# Designing an antibody Fv against a PRC-barrel domain containing protein

The target is a PRC-barrel domain containing protein: MSAHFTDDDEGKRVVNANGDEIGIVQSVSGGTAHIDPDPGMTDTIKSKLGWGDRDEDTYPLDDDHVESISDDEVRLQRL

The starting Fv, numbered sequentially along each chain: VH: QVQLVQSGAEVKKPGASVKVSCKASGYTFTDGYDHWVRQAPGQGLEWMGRINPESGSTKYAPRLQDRVTMTRDTSTSTVYMELSSLRSEDTAVYYCARTPTTSFMSYWGQGTTVTVSS VL: DVVMTQSPLSLPVTLGQPASISCKSSQSRLSKFEVTYLHWFQQRPGQSPRRLIYKISNRDSGVPDRFSGSGSGTDFTLKISRVEAEDVGVYYCMQFFKQLFTFGQGTRLEIK

A model of the two together, with the target as the first chain:
């Protein structure tokens, strides 16, 4: 029971604590969500999510940052 | 270098079932999602569903969900699509398609012709 | 359910002339990121489909620059600036929304 994300989360919007969209769950692998991010995301926000300054198509989202997962969205904790 | 090789053509009678295979090579089998898309003669493409080969989790098109089952065998890098209670309108070419890093069906199999006739 | 409507369904074009294919989504309540999951596929006669353009406007590797995609909201367009003989085939748009994939009906491009 280590997975926090499931394949049912594919396609859900990822929102910050204020409800602003920051990306979409593109896939789930090994309980980790792989996010297709807002291309306008700042370096500060990427750093807080553990994404660094990578230039990749998708980025892993750890459950450490997740406040809740509903039918329609993944809501992040306050960064 | 990614290859999706599908099983051979099938001829079935109405009411039977068909199981089509799709063997992957040249890529990590458990990365991404595998899709099935069919095309009736002279018609457009219809998405049938997808499976995550890592977890076995499936999502099916609502129109087909009562009759379609997708499975996988990780030891042979193969996904399967089974369609039951066949009707003449299920006559089609069935394609598998793979999305190793995105949800966009980057790689396609050669297609499997399934003919349903009395 | 999402319906993707293409026009025209049949498109005869003279070699060297431009072609334009329209795709409209019935889903009007897409977020700014959901709207970008619109893709175009080409199916040449007797072949499997292949992805041509992903996320509205990104050409796949090996796709000539005479192909371009654009659009926003519910309205999307595939353009071919100068049609060549190898472009004969059927073109499909596809949208991903809420774990479901929906193809348009297809547009058959022919040389007249």
């Amino acid at each position: 029971m280590s997975a926090h994300f499931t394949d049912d989360d594919e396609g859900k919007r990822v929102v910050n604590a204020n409800g602003d969209e920051i990306g979409i769950v593109q896939s789930v692998s090994g309980g980790t969500a792989h996010i297709d991010p807002d291309p306008g995301m700042t370096d500060t926000i990427k750093s807080k999510l553990g994404w660094g300054d990578r230039d990749e198509d998708t980025y892993p989202l750890d459950d450490d940052h997740v406040e809740s997962i509903s039918d329609d969205e993944v809501r992040l904790q306050r960064l | 270098q990614v290859q999706l090789v599908q099983s051979g053509a099938e001829v079935k009678k109405p009411g039977a079932s068909v199981k089509v295979s799709c063997k992957a090579s040249g890529y990590t089998f458990t990365d991404g999602y595998d899709h099935w898309v069919r095309q009736a003669p002279g018609q457009g493409l219809e998405w049938m569903g997808r499976i995550n080969p890592e977890s076995g989790s499936t999502k099916y098109a609502p129109r087909l969900q009562d009759r379609v089952t997708m499975t996988r065998d990780t030891s042979t890098s193969t996904v399967y699509m089974e369609l039951s209670s066949l009707r003449s309108e299920d006559t089609a070419v069935y394609y598998c398609a793979r999305t190793p890093t995105t949800s966009f069906m980057s790689y396609w199999g050669q297609g499997t012709t399934v003919t349903v006739s009395s | 359910d999402v319906v993707m409507t293409q026009s025209p369904l049949s498109l005869p074009v003279t070699l060297g002339q431009p072609a334009s294919i329209s795709c409209k989504s019935s889903q009007s309540r897409l977020s700014k990121f959901e709207v970008t999951y619109l893709h175009w596929f080409q199916q040449r006669p007797g072949q499997s489909p292949r992805r041509l353009i992903y996320k509205i406007s990104n050409r796949d590797s090996g796709v000539p620059d005479r192909f371009s995609g654009s659009g926003s909201g519910t309205d999307f367009t595939l353009k071919i600036s100068r049609v060549e003989a190898e472009d004969v085939g059927v073109y499909y748009c596809m949208q991903f929304f809420k774990q479901l994939f929906t193809f348009g009906q297809g547009t058959r491009l022919e040389i007249k």

All structures and binding outcomes described here are computed predictions, not measurements.

Round 1. The light-chain F33H/Y37R variant shows essentially unchanged predicted binding, so the starting design remains the reference. In CDR-L1, His33 gives up the phenylalanine's contact with target Ile24 but hydrogen-bonds to target Asp38. Arg37 replaces the tyrosine's hydrogen bond to target Asp36 with a salt bridge. These exchanges may simply balance out.

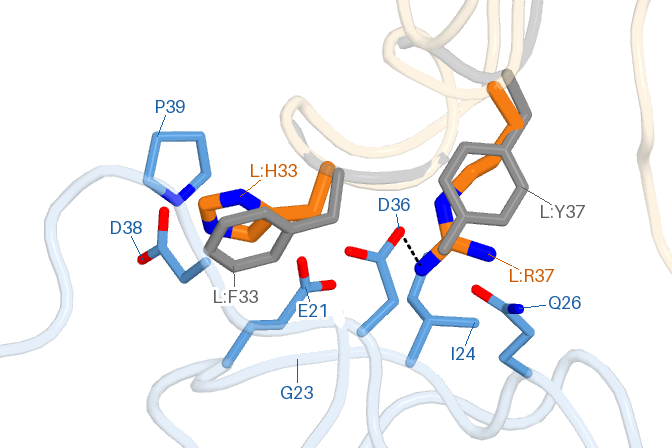
Light-chain F33H/Y37R near target Glu21, Ile24, Asp36 and Asp38, with old side chains gray, new ones orange and target residues blue. Each close-up shows one of several predicted models, with close polar atoms joined by dashes; the description keeps to bonds found in a majority of the models.

Round 2. For heavy-chain T101Y with light-chain F33N, the predicted outcome is a loss of affinity. In the reference, Thr101 only grazes target Gln26 and Thr58, while Phe33 rests against target Glu21, Ile24 and Asp38. The variant cannot be placed reliably, so lost nonpolar packing is only a possible cause.

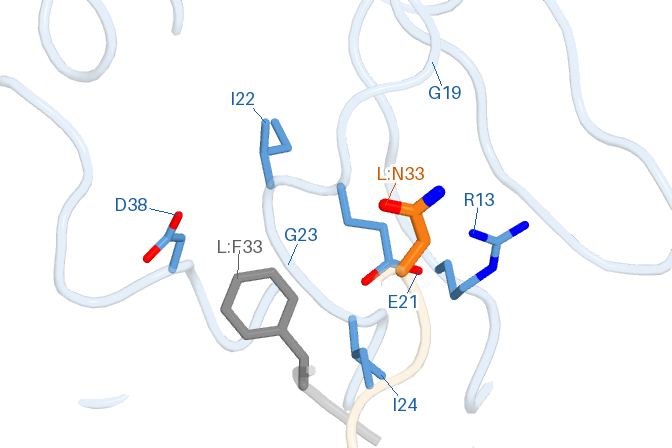
Light-chain F33N, overlaid on the reference pose, near target Glu21, Ile24 and Asp38.

Round 3. All told, heavy-chain T102N with light-chain F96W is predicted to bind more strongly and becomes the reference. In CDR-H3, Thr102 hardly reaches target Gln26, whereas Asn102 hydrogen-bonds to target Glu10. In CDR-L3, Trp96 keeps the phenylalanine's contacts with target Glu10 and Gly11, and its larger ring extends to Gln26. Either mutation could account for the gain.

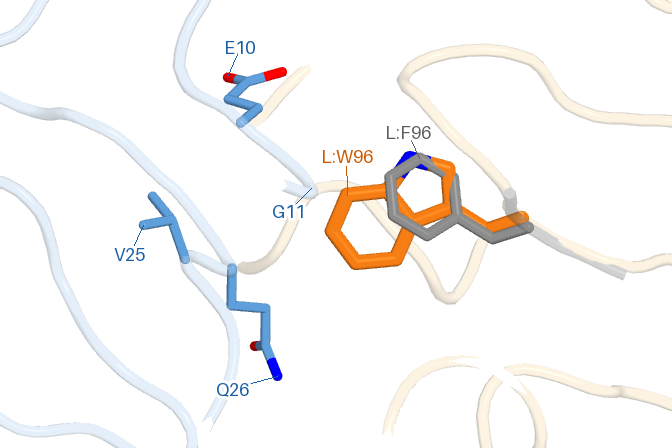
Light-chain F96W beside target Glu10, Gly11 and Gln26.

Round 4. Modelled binding by the light-chain F33L/T36N variant surpasses that of the reference, and both mutations are carried forward. Like the phenylalanine, Leu33 lies against target Glu21, Gly23 and Asp38, but it trades Ile22 for Ile24 and bonds to Glu21 through its own backbone. A branched aliphatic group may fit this patch better. Light-chain position 36 makes no lasting target contact with either residue, though an indirect contribution is possible.

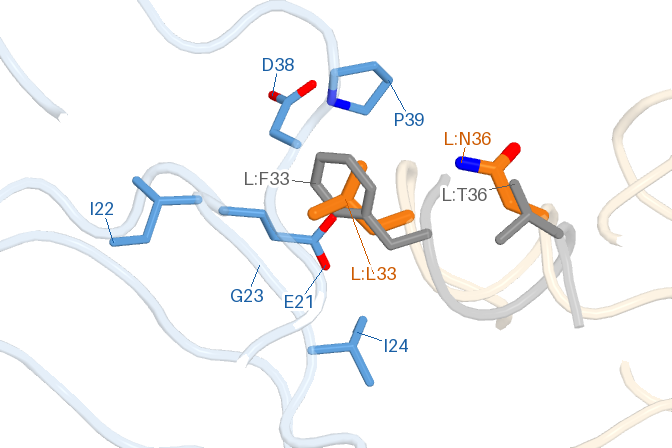
Light-chain F33L/T36N with target Glu21, Gly23, Ile24 and Asp38.

Round 5. The light-chain E34L variant shows far poorer predicted binding. Glu34 of CDR-L1 lies against target Arg13; leucine keeps that contact and adds one with target Ile24. Since packing is preserved, the likely cost is the removal of a negative charge beside the arginine, although no salt bridge is modelled there.

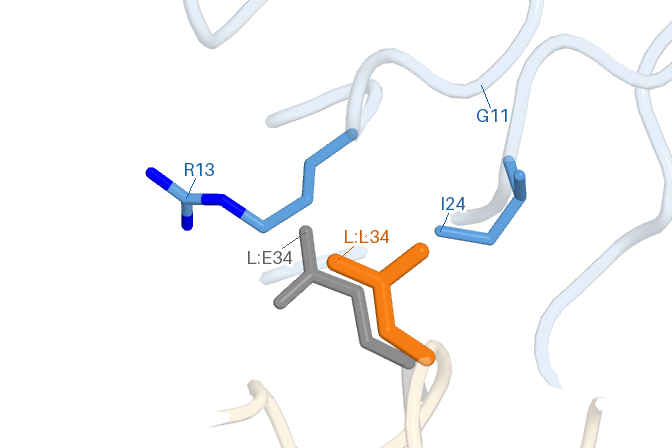
Light-chain E34L beside target Arg13 and Ile24.

Round 6. For heavy-chain T101R with light-chain S31I, the prediction is a large loss of affinity. Arg101 hydrogen-bonds to target His34, in place of the threonine's backbone bond to target Gln26. Ile31 touches target Arg13 and Glu21 but lacks the hydroxyl that bonded to Glu21. Light-chain Leu33 also loses its bond to Glu21, and light-chain Glu34 its contact with Arg13, suggesting a disturbed CDR-L1.

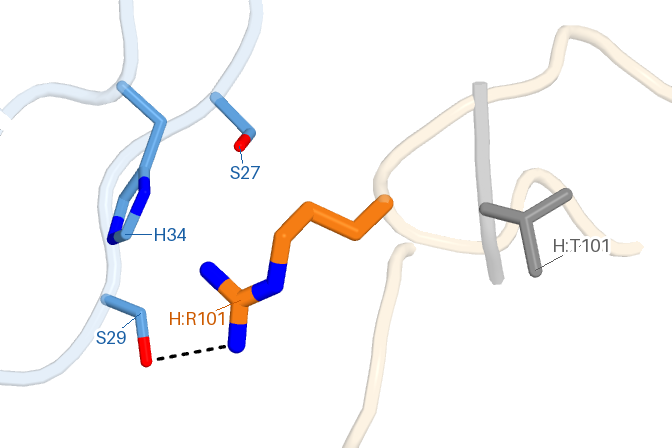
Heavy-chain T101R near target Ser27, Ser29 and His34, with the reference overlaid on the variant's pose.

Round 7. Overall, the heavy-chain R50H/N102H variant is expected to bind far more weakly. In the reference, Arg50 of CDR-H2 forms a salt bridge with target Glu10, and Asn102 now hydrogen-bonds to target Asp57. Histidine, being mostly neutral, would be a poor salt-bridge partner, but there is no dependable model of the variant to confirm this.

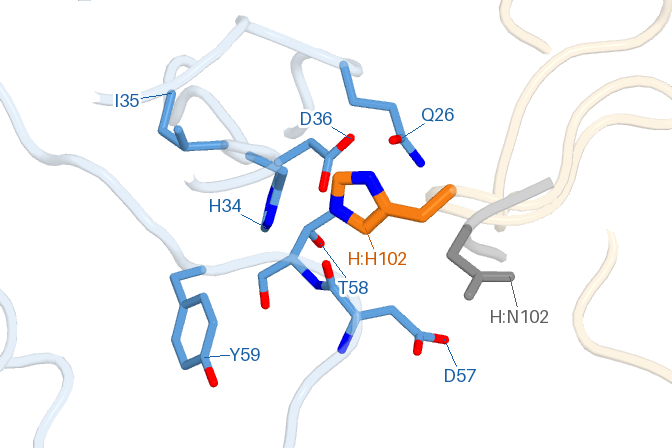
Heavy-chain N102H, overlaid on the reference pose, near target Gln26, Asp57 and Thr58.

Round 8. Predicted binding by the light-chain W96R/K98G variant trails that of the reference. Arg96 gains a salt bridge with target Glu10 but surrenders the tryptophan's packing across target Glu10, Gly11 and Ile24. Position 98 has only marginal contact before and after. The ion pair may not repay the lost ring surface, or glycine may loosen the loop.

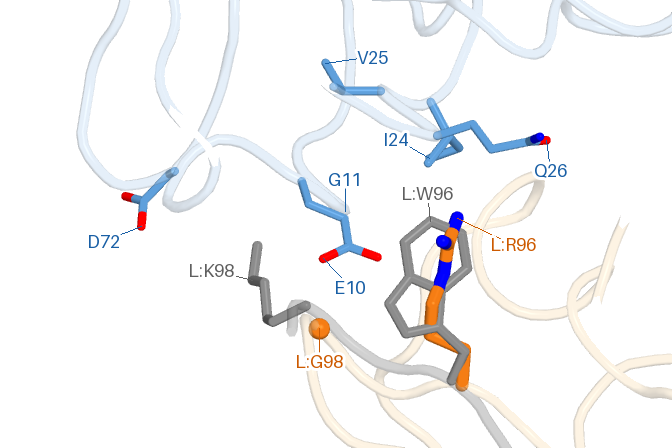
Light-chain W96R/K98G with target Glu10, Gly11, Ile24 and Asp72.

Round 9. The light-chain E34R variant shows much poorer computed binding. It puts a positive charge where glutamate lay against target Arg13. Its position on the target is uncertain, but repulsion is plausible and would agree with the charge preference inferred from leucine.

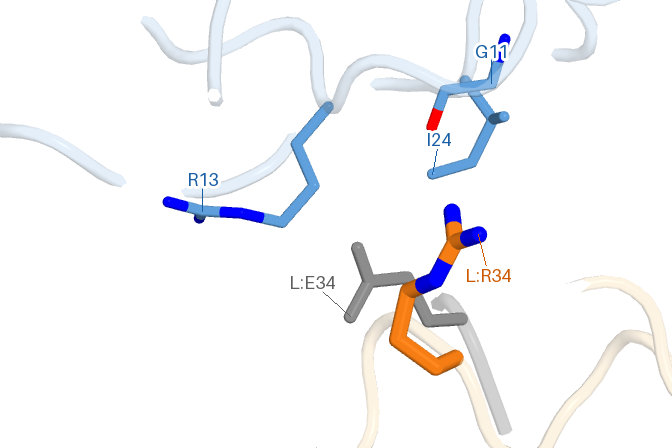
Light-chain E34R, overlaid on the reference pose, near target Arg13 and Ile24.

Round 10. For light-chain S31A/Y37W, the predicted outcome is a steep loss of affinity. The mutations remove two hydroxyls, from the serine that bonds to target Glu21 and the tyrosine that bonds to target Asp36. Both carboxylates may be left without these donors, though the new contacts cannot be assigned with confidence.

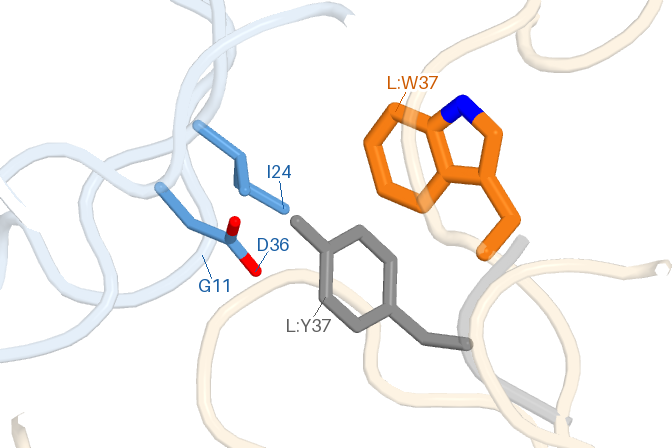
Light-chain Y37W with target Gly11, Ile24 and Asp36.

Round 11. Taken together, heavy-chain E54R and light-chain S31T are predicted to weaken binding greatly. In the reference, Glu54 hydrogen-bonds to target Ser29 and the backbone of Gly30, and Ser31 to target Glu21. Charge reversal or crowding by threonine's extra methyl could be responsible; the modelled complex is too uncertain to say.

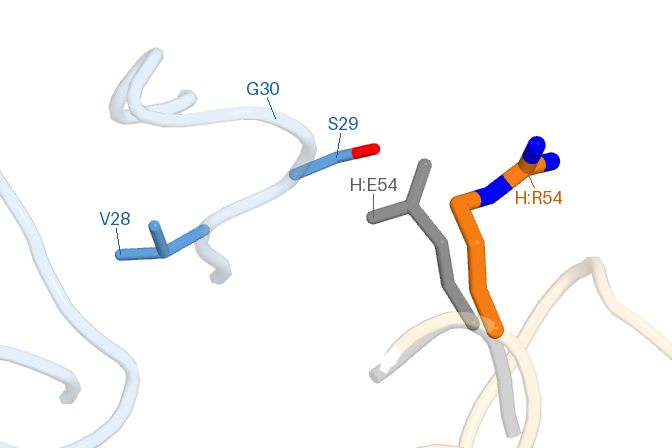
Heavy-chain E54R with target Val28, Ser29 and Gly30.

Round 12. Computed binding by heavy-chain F104H with light-chain W96R falls short of the reference. Phe104 sits against target Gln26, whereas His104 merely brushes target Asp57. Arg96 only skims the surface that tryptophan covered, this time without a salt bridge. Both variants carrying Arg96 fare worse, which suggests that aromatic packing matters there, although neither isolates it.

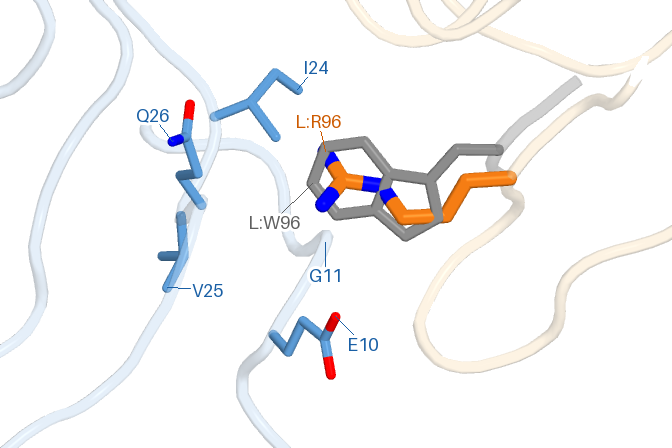
Light-chain W96R near target Glu10, Gly11, Ile24 and Gln26.

Round 13. The variant combining heavy-chain R50K and light-chain E34W shows far poorer predicted binding. Lys50 preserves the salt bridge with target Glu10, while Trp34 leaves target Arg13 for Ile24. Hydrogen bonds from heavy-chain Asn52 to target Val28 and from light-chain Leu33 to target Glu21 also disappear. Given rounds 5 and 9, losing Glu34 is the likelier cause.

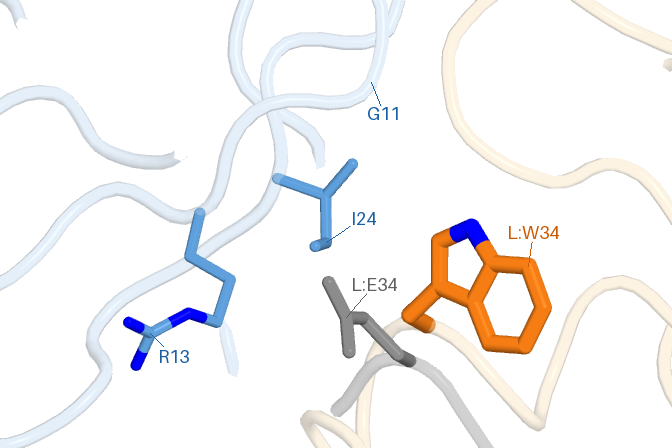
Light-chain E34W with target Arg13 and Ile24.

Round 14. For light-chain E34D/Y37D, a large loss of affinity is expected. Asp34 keeps the charge near target Arg13 but has a shorter reach. Asp37 removes the ring that rested on target Ile24 and would put an acid beside target Asp36. Both explanations are tentative, as no reliable binding geometry emerges.

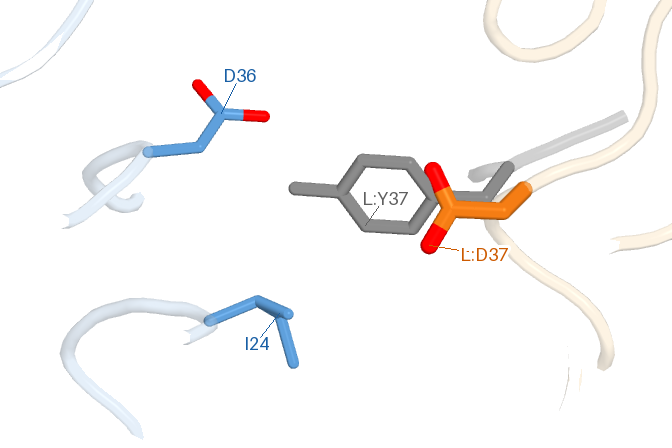
Light-chain Y37D, overlaid on the reference pose, near target Ile24 and Asp36.

Round 15. All told, heavy-chain E54T with light-chain E34W is predicted to bind much more weakly. The shorter Thr54 may not reach target Ser29 and Gly30 as glutamate does, and Trp34 again deprives target Arg13 of an acidic neighbor. The variant's own contacts remain unresolved.

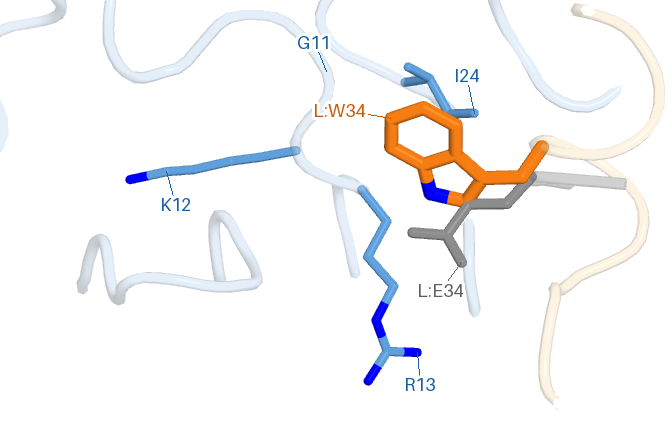
Light-chain E34W with target Gly11, Lys12, Arg13 and Ile24.

Round 16. Modelled binding by the heavy-chain Y33F variant trails that of the reference. Tyr33 of CDR-H1 hydrogen-bonds to target Asp7 and the backbone of Val28, and leans on target Glu10 and Ser27. Phenylalanine retains only the Glu10 contact. Because the two residues differ by just a hydroxyl, this site appears to need a polar tip.

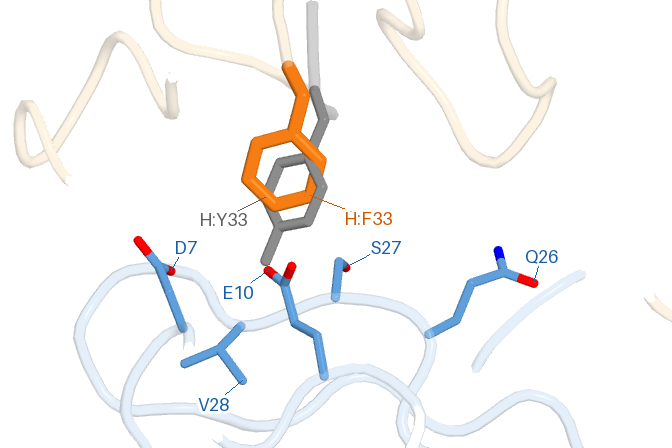
Heavy-chain Y33F among target Asp7, Glu10, Ser27 and Val28.

Round 17. The heavy-chain Y33K variant shows better predicted binding and becomes the reference. Lys33 keeps the tyrosine's bond to the target Val28 backbone and forms salt bridges with both target Asp7 and Glu10. Light-chain Tyr37 and Trp96 also gain contact with target Gln26. In exchange, heavy-chain Arg50, Asn52 and Glu54 lose their respective bonds to target Glu10, Val28 and Ser29. A charged donor between two carboxylates seems to outweigh those losses.

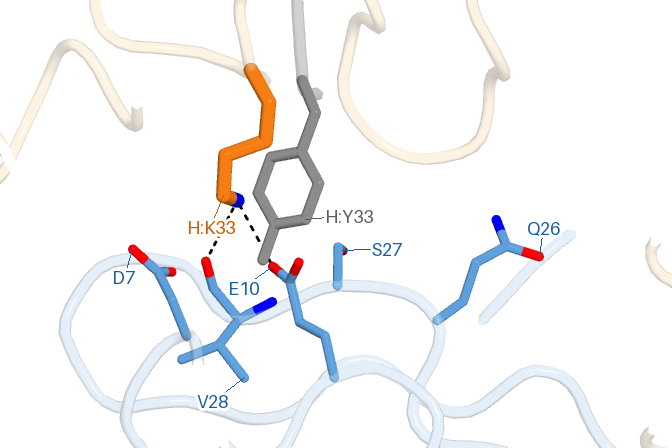
Heavy-chain Y33K among target Asp7, Glu10, Ser27 and Val28.

Round 18. For heavy-chain K33N with light-chain Q99H, the predicted outcome is reduced affinity. His99 reproduces the glutamine's contacts with target Asp8, but the short, neutral Asn33 loses both salt bridges and the bond to target Val28. Heavy-chain Arg50, Ser55 and Lys59 pick up target Glu10, Asp7 and Asp8, apparently without making up for Lys33.

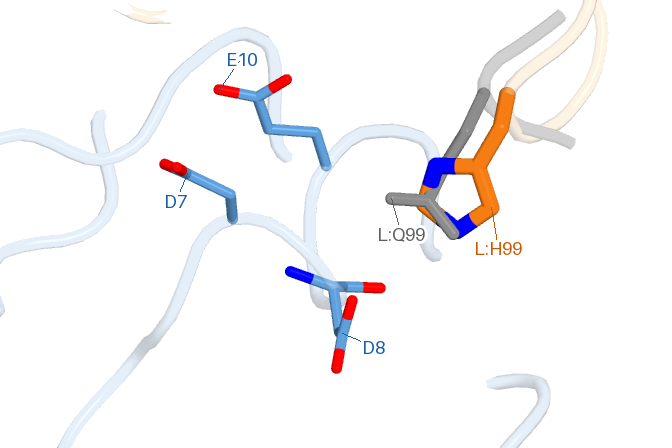
Light-chain Q99H near target Asp7, Asp8 and Glu10.

The best design is that of round 17, which carries heavy-chain Y33K/T102N and light-chain F33L/T36N/F96W. It is predicted to bind far better than the starting Fv, and its interface is modelled with confidence.

Its sequence is: VH: QVQLVQSGAEVKKPGASVKVSCKASGYTFTDGKDHWVRQAPGQGLEWMGRINPESGSTKYAPRLQDRVTMTRDTSTSTVYMELSSLRSEDTAVYYCARTPTNSFMSYWGQGTTVTVSS VL: DVVMTQSPLSLPVTLGQPASISCKSSQSRLSKLEVNYLHWFQQRPGQSPRRLIYKISNRDSGVPDRFSGSGSGTDFTLKISRVEAEDVGVYYCMQWFKQLFTFGQGTRLEIK

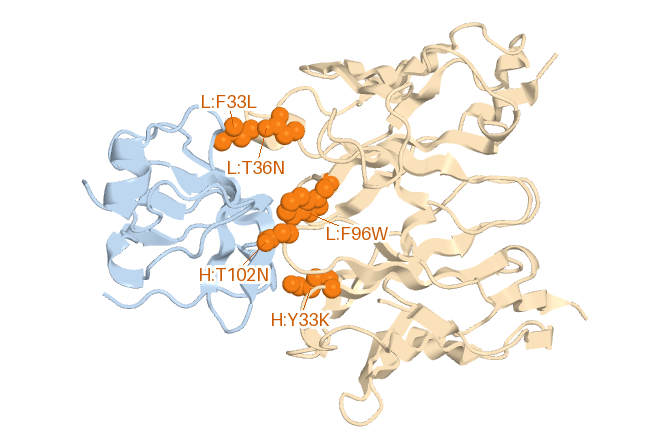
The final complex, with the target pale blue, the binder pale orange and side chains that differ from the start as orange spheres.

Against this largely acidic surface, the predictions favor well-placed cations and hydrogen-bond donors. The clearest case is lysine at heavy-chain position 33, bridging target Asp7 and Glu10. In the final model, heavy-chain Asn52 and Ser57 also bond to target Asp7, and heavy-chain Asn102 to target Thr58. Light-chain Ser31 and Tyr37 bond to target Glu21 and Asp36, while light-chain Lys32, Lys55 and Lys98 pair with target Asp38, Asp36 and Asp72.

For packing, they favor light-chain Leu33 along target Glu21 to Ile24, with the rings of light-chain Trp96 and heavy-chain Phe104 against target Gln26, although these preferences rest on paired mutations.

Positive charge is not favored everywhere: light-chain position 34 faces target Arg13 and is best left as glutamate. The predictions also argue against phenylalanine at heavy-chain position 33 and, less directly, against asparagine there, replacing light-chain Ser31, putting aspartate or tryptophan at light-chain position 37, or trading light-chain Trp96 for arginine.